Fitting a nanobody to a CdiI immunity protein

The chemical problem at this site is to cover a mixed surface: small and nonpolar side chains on helices and loops, interspersed with charges of both signs. A binder has to bury the greasy parts without stranding a charge or pressing like charges together. The target is a CdiI immunity protein domain-containing protein from Mycobacteriaceae, possibly a single domain of it. All structures and binding outcomes here are computed predictions, with no affinity measurements behind them.

Target: MTRADDFDNTSWKLRQFFGAYFHEDWSLDANDTEEVVEQYLAENRVSPEQAAKLAARIDQIIATHPESELKRVLFDTWGSYYAATAPETYATWLAEIAARFRQVT

Starting nanobody: DVQLVESGGGLVQPGGSLRLSCAASESISDEYPSAWYRQGPGEQRELVAVIISESLIKYADSVKGRFTISRDNAKNMVYLLMSNLRPEDTAVYYCNRGSRQPWGQGTQVTVSS

The two are predicted to dock like this:
């Protein structure tokens, strides 16, 4: 499997994470981002290697978009209904998720 | 709970510089972002700068090119070097090292002629 194939597979998995776990009604079933992330990790038996790849892909989303566009990008491309409100930004929200993924052991 | 203590604020003239420091009471994982926020009088607290990783740093548009965030993980310190300060930079500055830590008391920066 090439690096390009790995990247595409990781992007597909990340889309499934955002779409399925930050769906339109996510806040009815979870109290906060941390609870959503823990549920995802447990239900999908995410390995440390896979979690690290997901975290790196999240970093690329942060690096390639200004904050002013992240809401639209997360909704349109990644399927996320999460709404960040000040002082939280989409960049810091994403960075916290990536940090948790990097701690999978 | 981790306690965060901001320091280094003060009164400075426009065009001046300050370096803010943020000390943590105990070690914090380097996997979490390190950030500075500020809140001016009657305003909402806003993000000023965040280190997401050593090669991924973001700044508010209003401070780009003037402020530099850095951290020293061995010392559990985060810094904000502020240059070419303007009156609109007047605010209480707060650090945050990820997760749901309570806000500290902050450090006042006042830029006045």
């Amino acid at each position: 499997m090439t690096r390009a194939d790995d990247f595409d597979n990781t992007s597909w998995k990340l889309r499934q994470f955002f779409g399925a776990y930050f769906h339109e009604d996510w806040s009815l079933d979870a109290n906060d981002t941390e609870e959503v992330v823990e549920q995802y990790l447990a239900e999908n038996r995410v390995s440390p290697e896979q979690a690290a790849k997901l975290a790196a892909r999240i970093d690329q989303i942060i690096a390639t978009h200004p904050e002013s566009e992240l809401k639209r990008v997360l909704f349109d491309t990644w399927g996320s209904y999460y709404a960040a409100t000040a002082p939280e930004t989409y960049a810091t929200w994403l960075a916290e998720i990536a940090a948790r993924f990097r701690q999978v052991t | 709970d981790v306690q965060l203590v901001e320091s280094g604020g003060g009164l400075v003239q426009p065009g001046g510089s300050l370096r803010l420091s943020c000390a943590a009471s105990e070690s914090i994982s380097d996997e979490y972002p390190s950030a500075w926020y500020r809140q001016g009088p009657g305003e909402q607290r806003e993000l000023v700068a965040v280190i997401i990783s050593e090669s991924l740093i973001k700044y508010a548009d209003s401070v780009k090119g003037r402020f530099t965030i850095s951290r020293d993980n061995a010392k559990n310190m985060v810094y904000l070097l502020m240059s070419n300060l303007r009156p609109e930079d007047t605010a209480v500055y707060y650090c945050n090292r990820g997760s749901r830590q309570p806000w500290g008391q902050g450090t006042q920066v006042t830029v006045s002629s």

Numbering runs sequentially along each chain, with no antibody scheme. Target residues are marked as such; all others are the nanobody's. At the start, CDR1 lies along the target helix bearing Ala95, Glu96, Ala99 and Gln103, which CDR3 also reaches. CDR2 meets the region around target Ile62, and the framework rests on target Pro87, Thr89 and Thr92. Each variant is built on and compared with the reference, the best design so far.

Would the Leu56Ser variant be predicted to bind less well than the reference? Result: Yes, much weaker binding is predicted. Leu56 in CDR2 packs against target Asp59, Ile62 and Ala63, whereas the serine variant has no dependable binding pose. A short, polar side chain probably leaves this largely nonpolar patch uncovered.

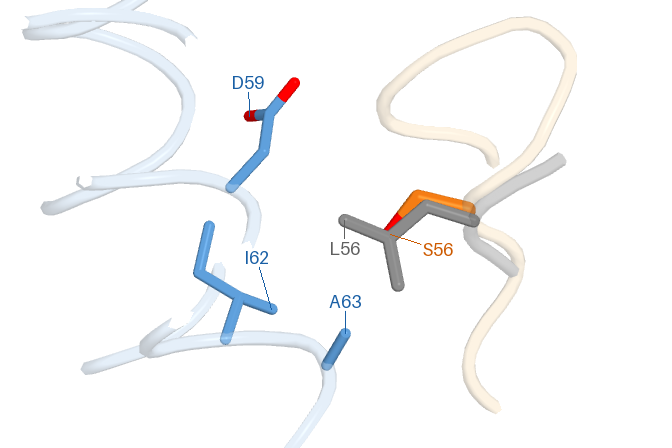
Leu56Ser laid onto the earlier pose beside target Asp59, Ile62 and Ala63, with the old side chain gray, the new one orange and target residues blue. Each close-up shows one of several predicted models, with close polar atoms joined by dashes; the discussion ignores those that don't recur across predictions.

Does Ser53Thr compromise predicted binding? Result: No, it is an improvement. Ser53 in CDR2 makes no consistent contact, while threonine just grazes target Asp59 and Arg102. The extra methyl group may fill a little space or steady the loop, though such light contact hardly explains the gain. Thr53 joins the reference.

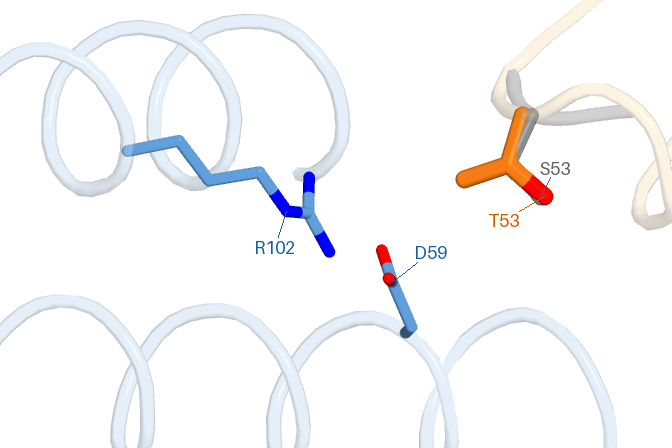
Ser53Thr with target Asp59 and Arg102.

Does Ile52Thr reduce how well the nanobody is predicted to hold the target? Result: Yes, the predicted hold is greatly reduced. Ile52 in CDR2 bridges two helices by packing on target Ile62 and Ala95. With threonine, no reliable complex emerges. Threonine keeps the branched shape but is smaller and carries a hydroxyl, presumably a poor match for these nonpolar partners.

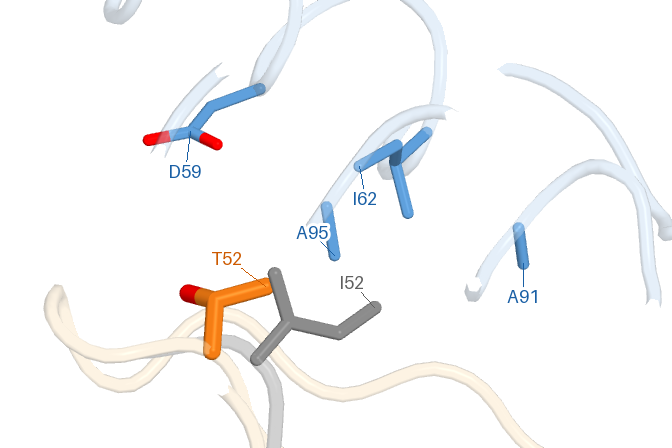
Ile52Thr with target Asp59, Ile62, Ala91 and Ala95.

Does Glu31Leu + Lys58Asn confer improved recognition of the target? Result: No, predicted recognition worsens sharply. In the reference, Glu31 in CDR1 lies against target Arg102 and Gln103. Lys58 in CDR2 packs on target Ile62 and hydrogen-bonds to the backbone of target Ile62 and His65. The variant's placement is uncertain. Asparagine may be too short to reach that backbone, and leucine may suit polar neighbours badly, but the two effects cannot be separated.

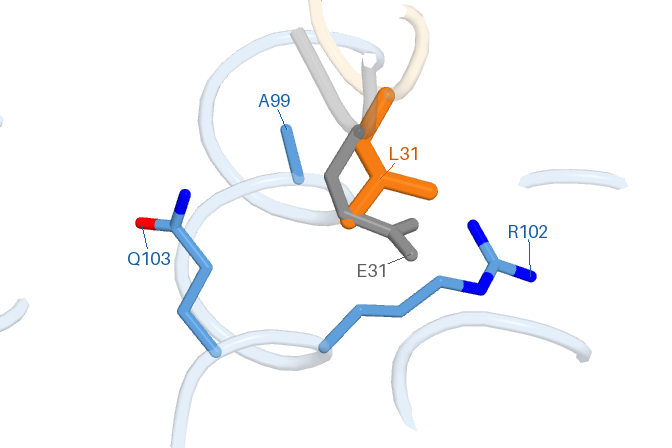
Glu31Leu with target Ala99, Arg102 and Gln103.

Compared with the reference, does the Thr53Arg version have improved predicted binding? Result: No, predicted binding declines. Where threonine only brushes target Asp59 and Arg102, arginine presses against the latter. Repulsion between the two positive charges likely outweighs the added packing.

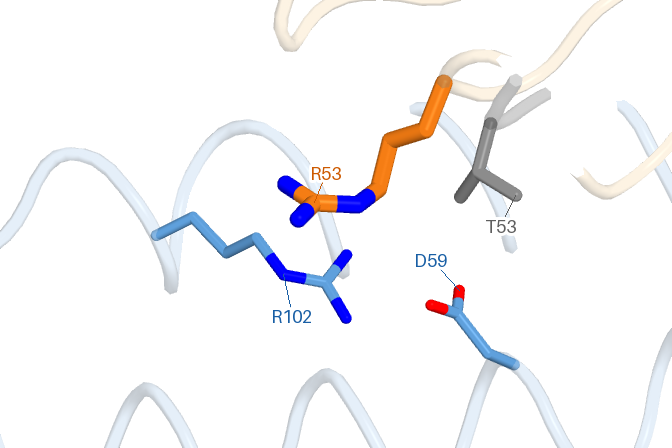
Thr53Arg with target Asp59 and Arg102.

Would Leu56Ala + Gly98Asp make the binder better? Result: Probably not; it looks far worse in the prediction. Leu56 covers target Asp59, Ile62 and Ala63, and Gly98 in CDR3 sits at the edge of target Glu96. The variant finds no convincing pose. Alanine shortens position 56 as serine does, while aspartate could bring a negative charge near target Glu96. Either or both may be responsible.

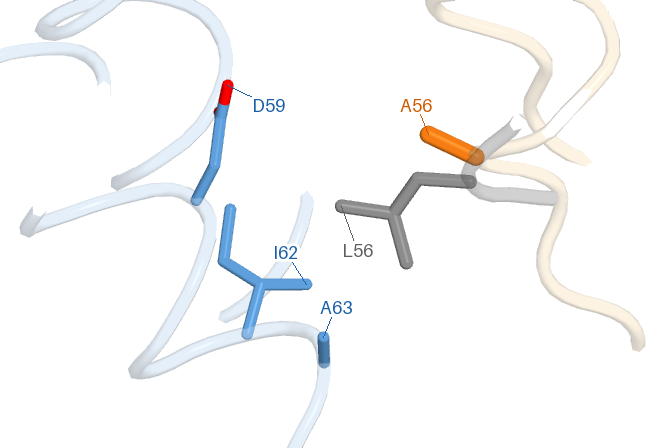
Leu56Ala laid onto the earlier pose beside target Asp59, Ile62 and Ala63.

Would the Ser29Thr variant be expected to bind less well than the reference? Result: No, comparable binding is expected. Ser29 in CDR1 hydrogen-bonds to target Gln103, and threonine keeps no regular contact. That bond seems to contribute little, perhaps because water can readily replace it. The reference keeps serine.

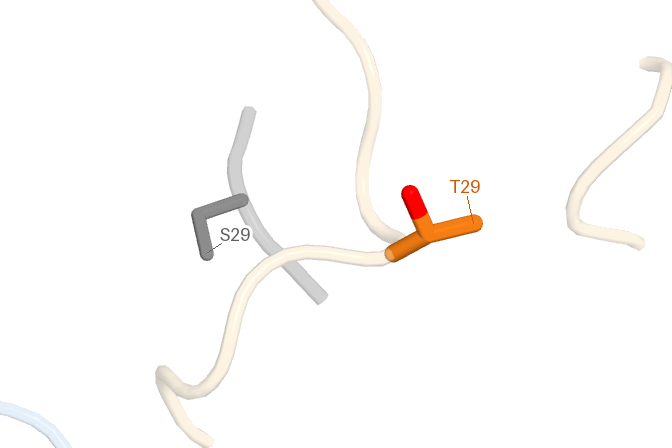
Ser29Thr with the old binder laid onto the new pose and no target residue close enough to draw.

Does Tyr32Glu compromise predicted binding? Result: Yes, it does. Tyr32 in CDR1 packs on target Ala99 and Gln103 and hydrogen-bonds to the latter. Glutamate retains a hydrogen bond there but loses the packing and brings its negative charge close to target Glu96. Ser29 also loses its bond to target Gln103. Trading an aromatic surface for charge repulsion plausibly explains the decline.

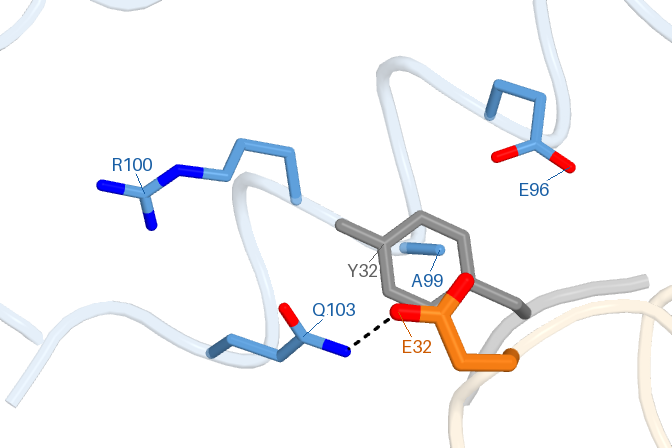
Tyr32Glu with target Glu96, Ala99, Arg100 and Gln103.

Does Ile52Leu reduce the predicted hold on the target? Result: Yes, the predicted hold is much weaker. Isoleucine's packing on target Ile62 and Ala95 gives way to a complex that cannot be modelled with confidence. Leucine has the same size and similar greasiness, but branches one carbon further out. Taken with the threonine variant, this suggests that the position needs the right shape as well as nonpolar character.

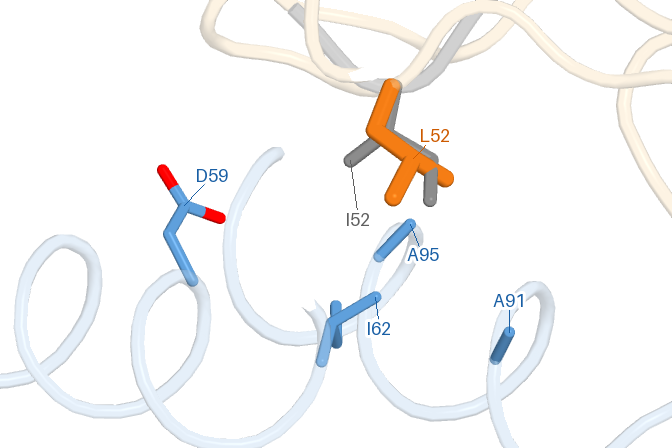
Ile52Leu with target Asp59, Ile62, Ala91 and Ala95.

Does Thr53Leu confer improved recognition? Result: No, predicted recognition worsens. Leucine skims target Asp59 and Arg102 just as threonine does, so the contacts offer no explanation. Since threonine outperforms serine, arginine and leucine, a compact, branched, polar residue may best suit this spot between charges.

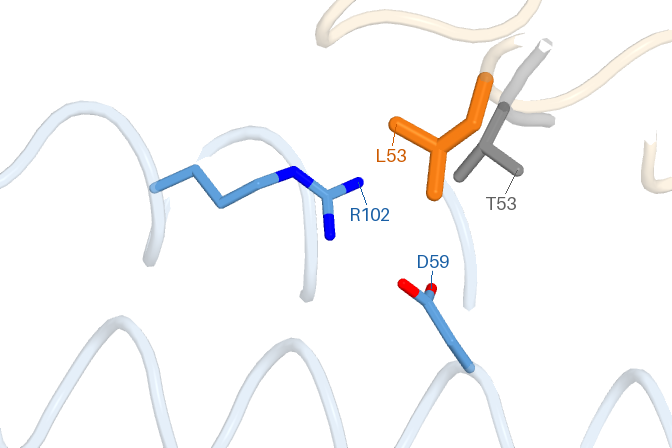
Thr53Leu with target Asp59 and Arg102.

Against the reference, is the Pro33Thr + Ser99Asn version predicted to bind better? Result: No, predicted binding declines steeply. Pro33 in CDR1 rests on target Ala95 and Glu96, while Ser99 in CDR3 hydrogen-bonds to that glutamate through both backbone and side chain. No trustworthy pose remains after the change. Losing proline's rigid ring could loosen CDR1, and asparagine could upset the hydrogen bonds, but neither is tested alone.

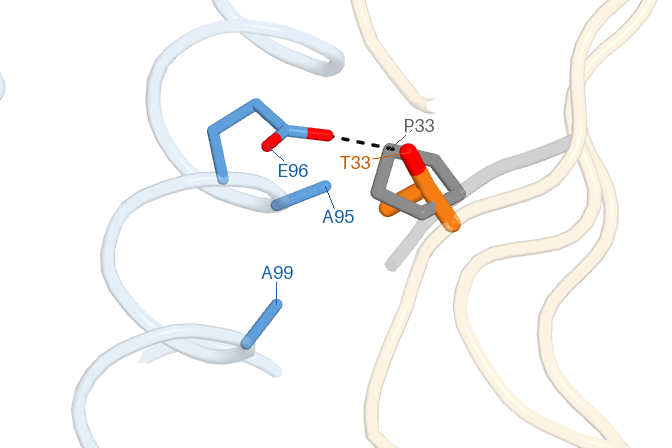
Pro33Thr with target Ala95, Glu96 and Ala99.

Would Gly98Leu + Arg100Lys make the binder better? Result: Probably, yes; predicted binding improves. Both positions are in CDR3. Glycine scarcely reaches target Glu96, whereas leucine packs on target Thr92, Ala95 and Glu96. Arg100's packing and salt bridge with target Glu34 disappear, and lysine finds no steady partner. In CDR1, Pro33 exchanges target Glu96 for Ala99, Ser29 loses its bond to target Gln103, and Glu31 leaves target Arg102. Filling the space above the helix is an attractive explanation, although the gain belongs to the pair. Both substitutions enter the reference.

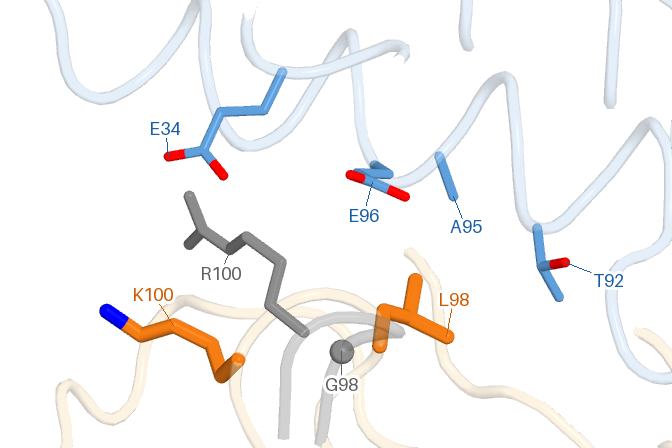
Gly98Leu + Arg100Lys with target Glu34, Thr92, Ala95 and Glu96.

Would the Leu56Ile variant be expected to bind less well than the reference? Result: Yes, weaker binding is expected. Isoleucine touches the same target residues, Asp59, Ile62 and Ala63, and Lys100 even gains a salt bridge to target Glu34. These contacts do not account for the decline. Leucine's shape may simply fit more closely, with isoleucine's bulk making it a milder change than serine.

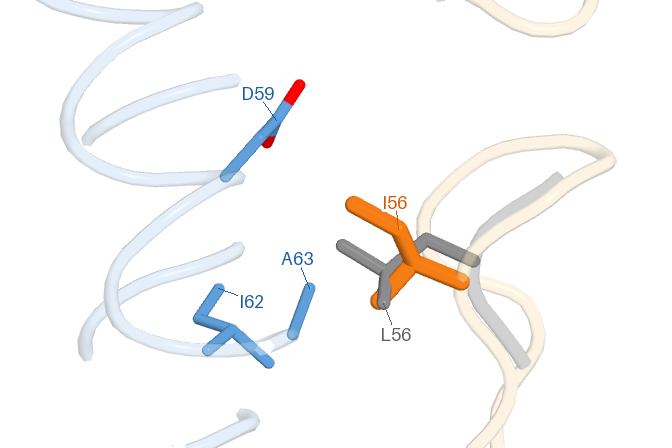
Leu56Ile with target Asp59, Ile62 and Ala63.

Does Ser34Thr in the nanobody compromise predicted binding? Result: No, it improves it. Neither side chain at this CDR1 position keeps contact with the target. Elsewhere, however, Val50 in CDR2 regains packing on target Thr92, and Lys100 forms a salt bridge with target Glu96. The effect is probably indirect, with threonine helping to position the binding loops. Thr34 is carried forward.

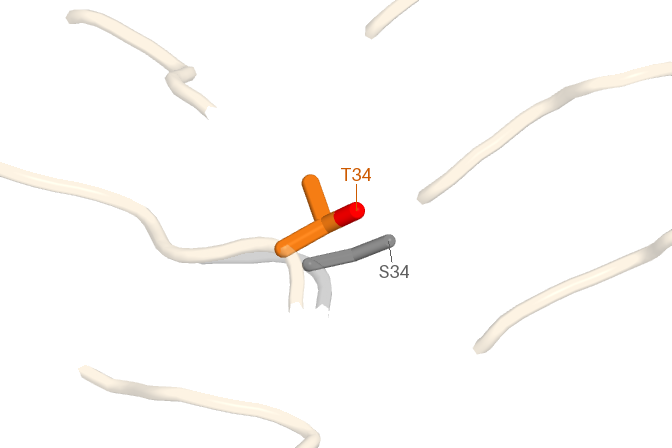
Ser34Thr, with no target residue close enough to draw.

Does Leu98Arg reduce the predicted hold on the target? Result: Yes, the predicted hold is greatly reduced. Arginine gives up leucine's packing on target Thr92, Ala95 and Glu96 for a salt bridge to target Glu34. Pro33 loses target Ala99, and Lys100 loses its bridge to target Glu96. Ser99 gains hydrogen bonds to that glutamate and framework Gln44 meets target Ala86, yet these do not compensate. Nonpolar cover of the helix appears to matter more here than the new polar links.

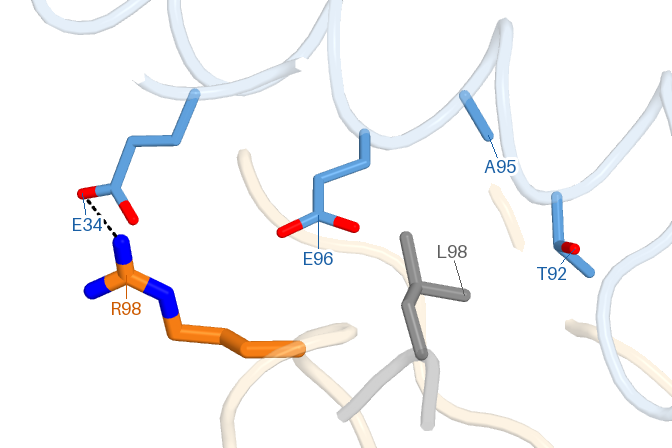
Leu98Arg with target Glu34, Thr92, Ala95 and Glu96.

Does Ser99Arg confer improved recognition? Result: No, predicted recognition is about the same. In this reference, serine only glances off target Pro87. Arginine packs against target Glu88 and forms a salt bridge with it. The cost of shedding water and immobilizing a long side chain may cancel the benefit. Ser99 stays.

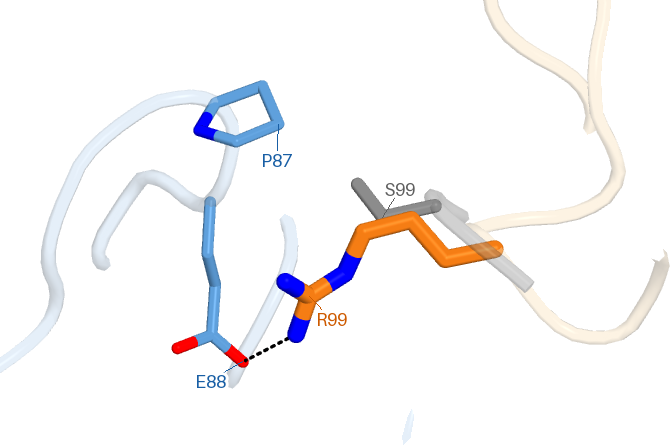
Ser99Arg with target Pro87 and Glu88.

Compared with the reference, does the Tyr32His + Val50Pro version have improved predicted binding? Result: No, predicted binding declines. Tyr32 packs on target Ala99, while histidine merely brushes target Gln103. Proline at position 50 preserves valine's contact with target Thr92. Glu31 gains packing and a backbone hydrogen bond with target Gln103, but Pro33 loses target Ala95. The smaller ring may cover the helix less well, or proline may distort the strand leading into CDR2; the paired change leaves this open.

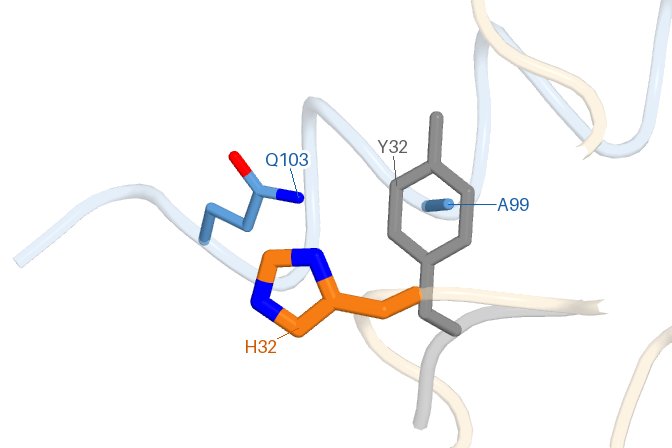
Tyr32His with target Ala99 and Gln103.

The best design overall carries Ser34Thr + Ser53Thr + Gly98Leu + Arg100Lys. It is predicted to bind far better than the starting nanobody, and its interface is modelled with confidence.

Final nanobody: DVQLVESGGGLVQPGGSLRLSCAASESISDEYPTAWYRQGPGEQRELVAVIITESLIKYADSVKGRFTISRDNAKNMVYLLMSNLRPEDTAVYYCNRLSKQPWGQGTQVTVSS

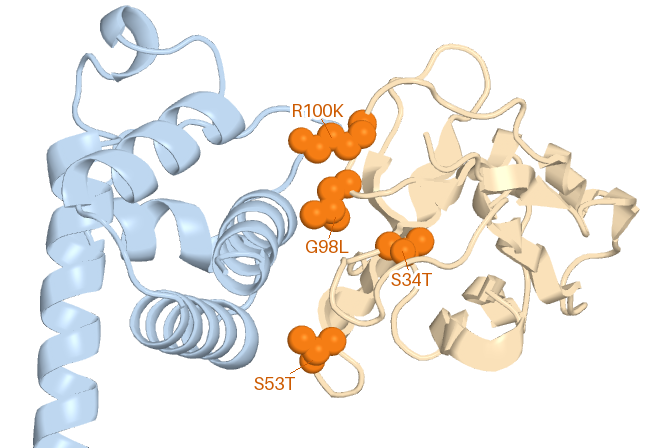
The whole final complex, with the target pale blue, the nanobody pale orange and the side chains that differ from the start as orange spheres.

For this target, the predictions favor closely fitted nonpolar side chains over the helices: isoleucine at 52 between target Ile62 and Ala95, leucine at 56 over target Asp59, Ile62 and Ala63, and leucine at 98 over target Thr92, Ala95 and Glu96. They also favor aromatic Tyr32 on target Ala99, and compact threonines at 34 and 53, which make little or no direct contact.

Other contacts complete the modelled interface, though no single substitution tests them. Pro33 covers target Ala95 and Ala99, long Lys58 reaches the backbone of target Ile62 and His65, and Lys100 pairs with target Glu96. Tyr37, Arg45, Leu47 and Val50 rest on the target patch formed by Pro87, Thr89 and Thr92.

The predictions argue against shrinking or rebranching the side chains at 52 and 56, going bulkier than threonine at 53, or putting arginine at 98. They also disfavor like charges, whether positive at 53 beside target Arg102 or negative at 32 near target Glu96. Positions 29 and 99 each tolerate the single substitution tried, and an extra salt bridge is no guarantee of better predicted binding.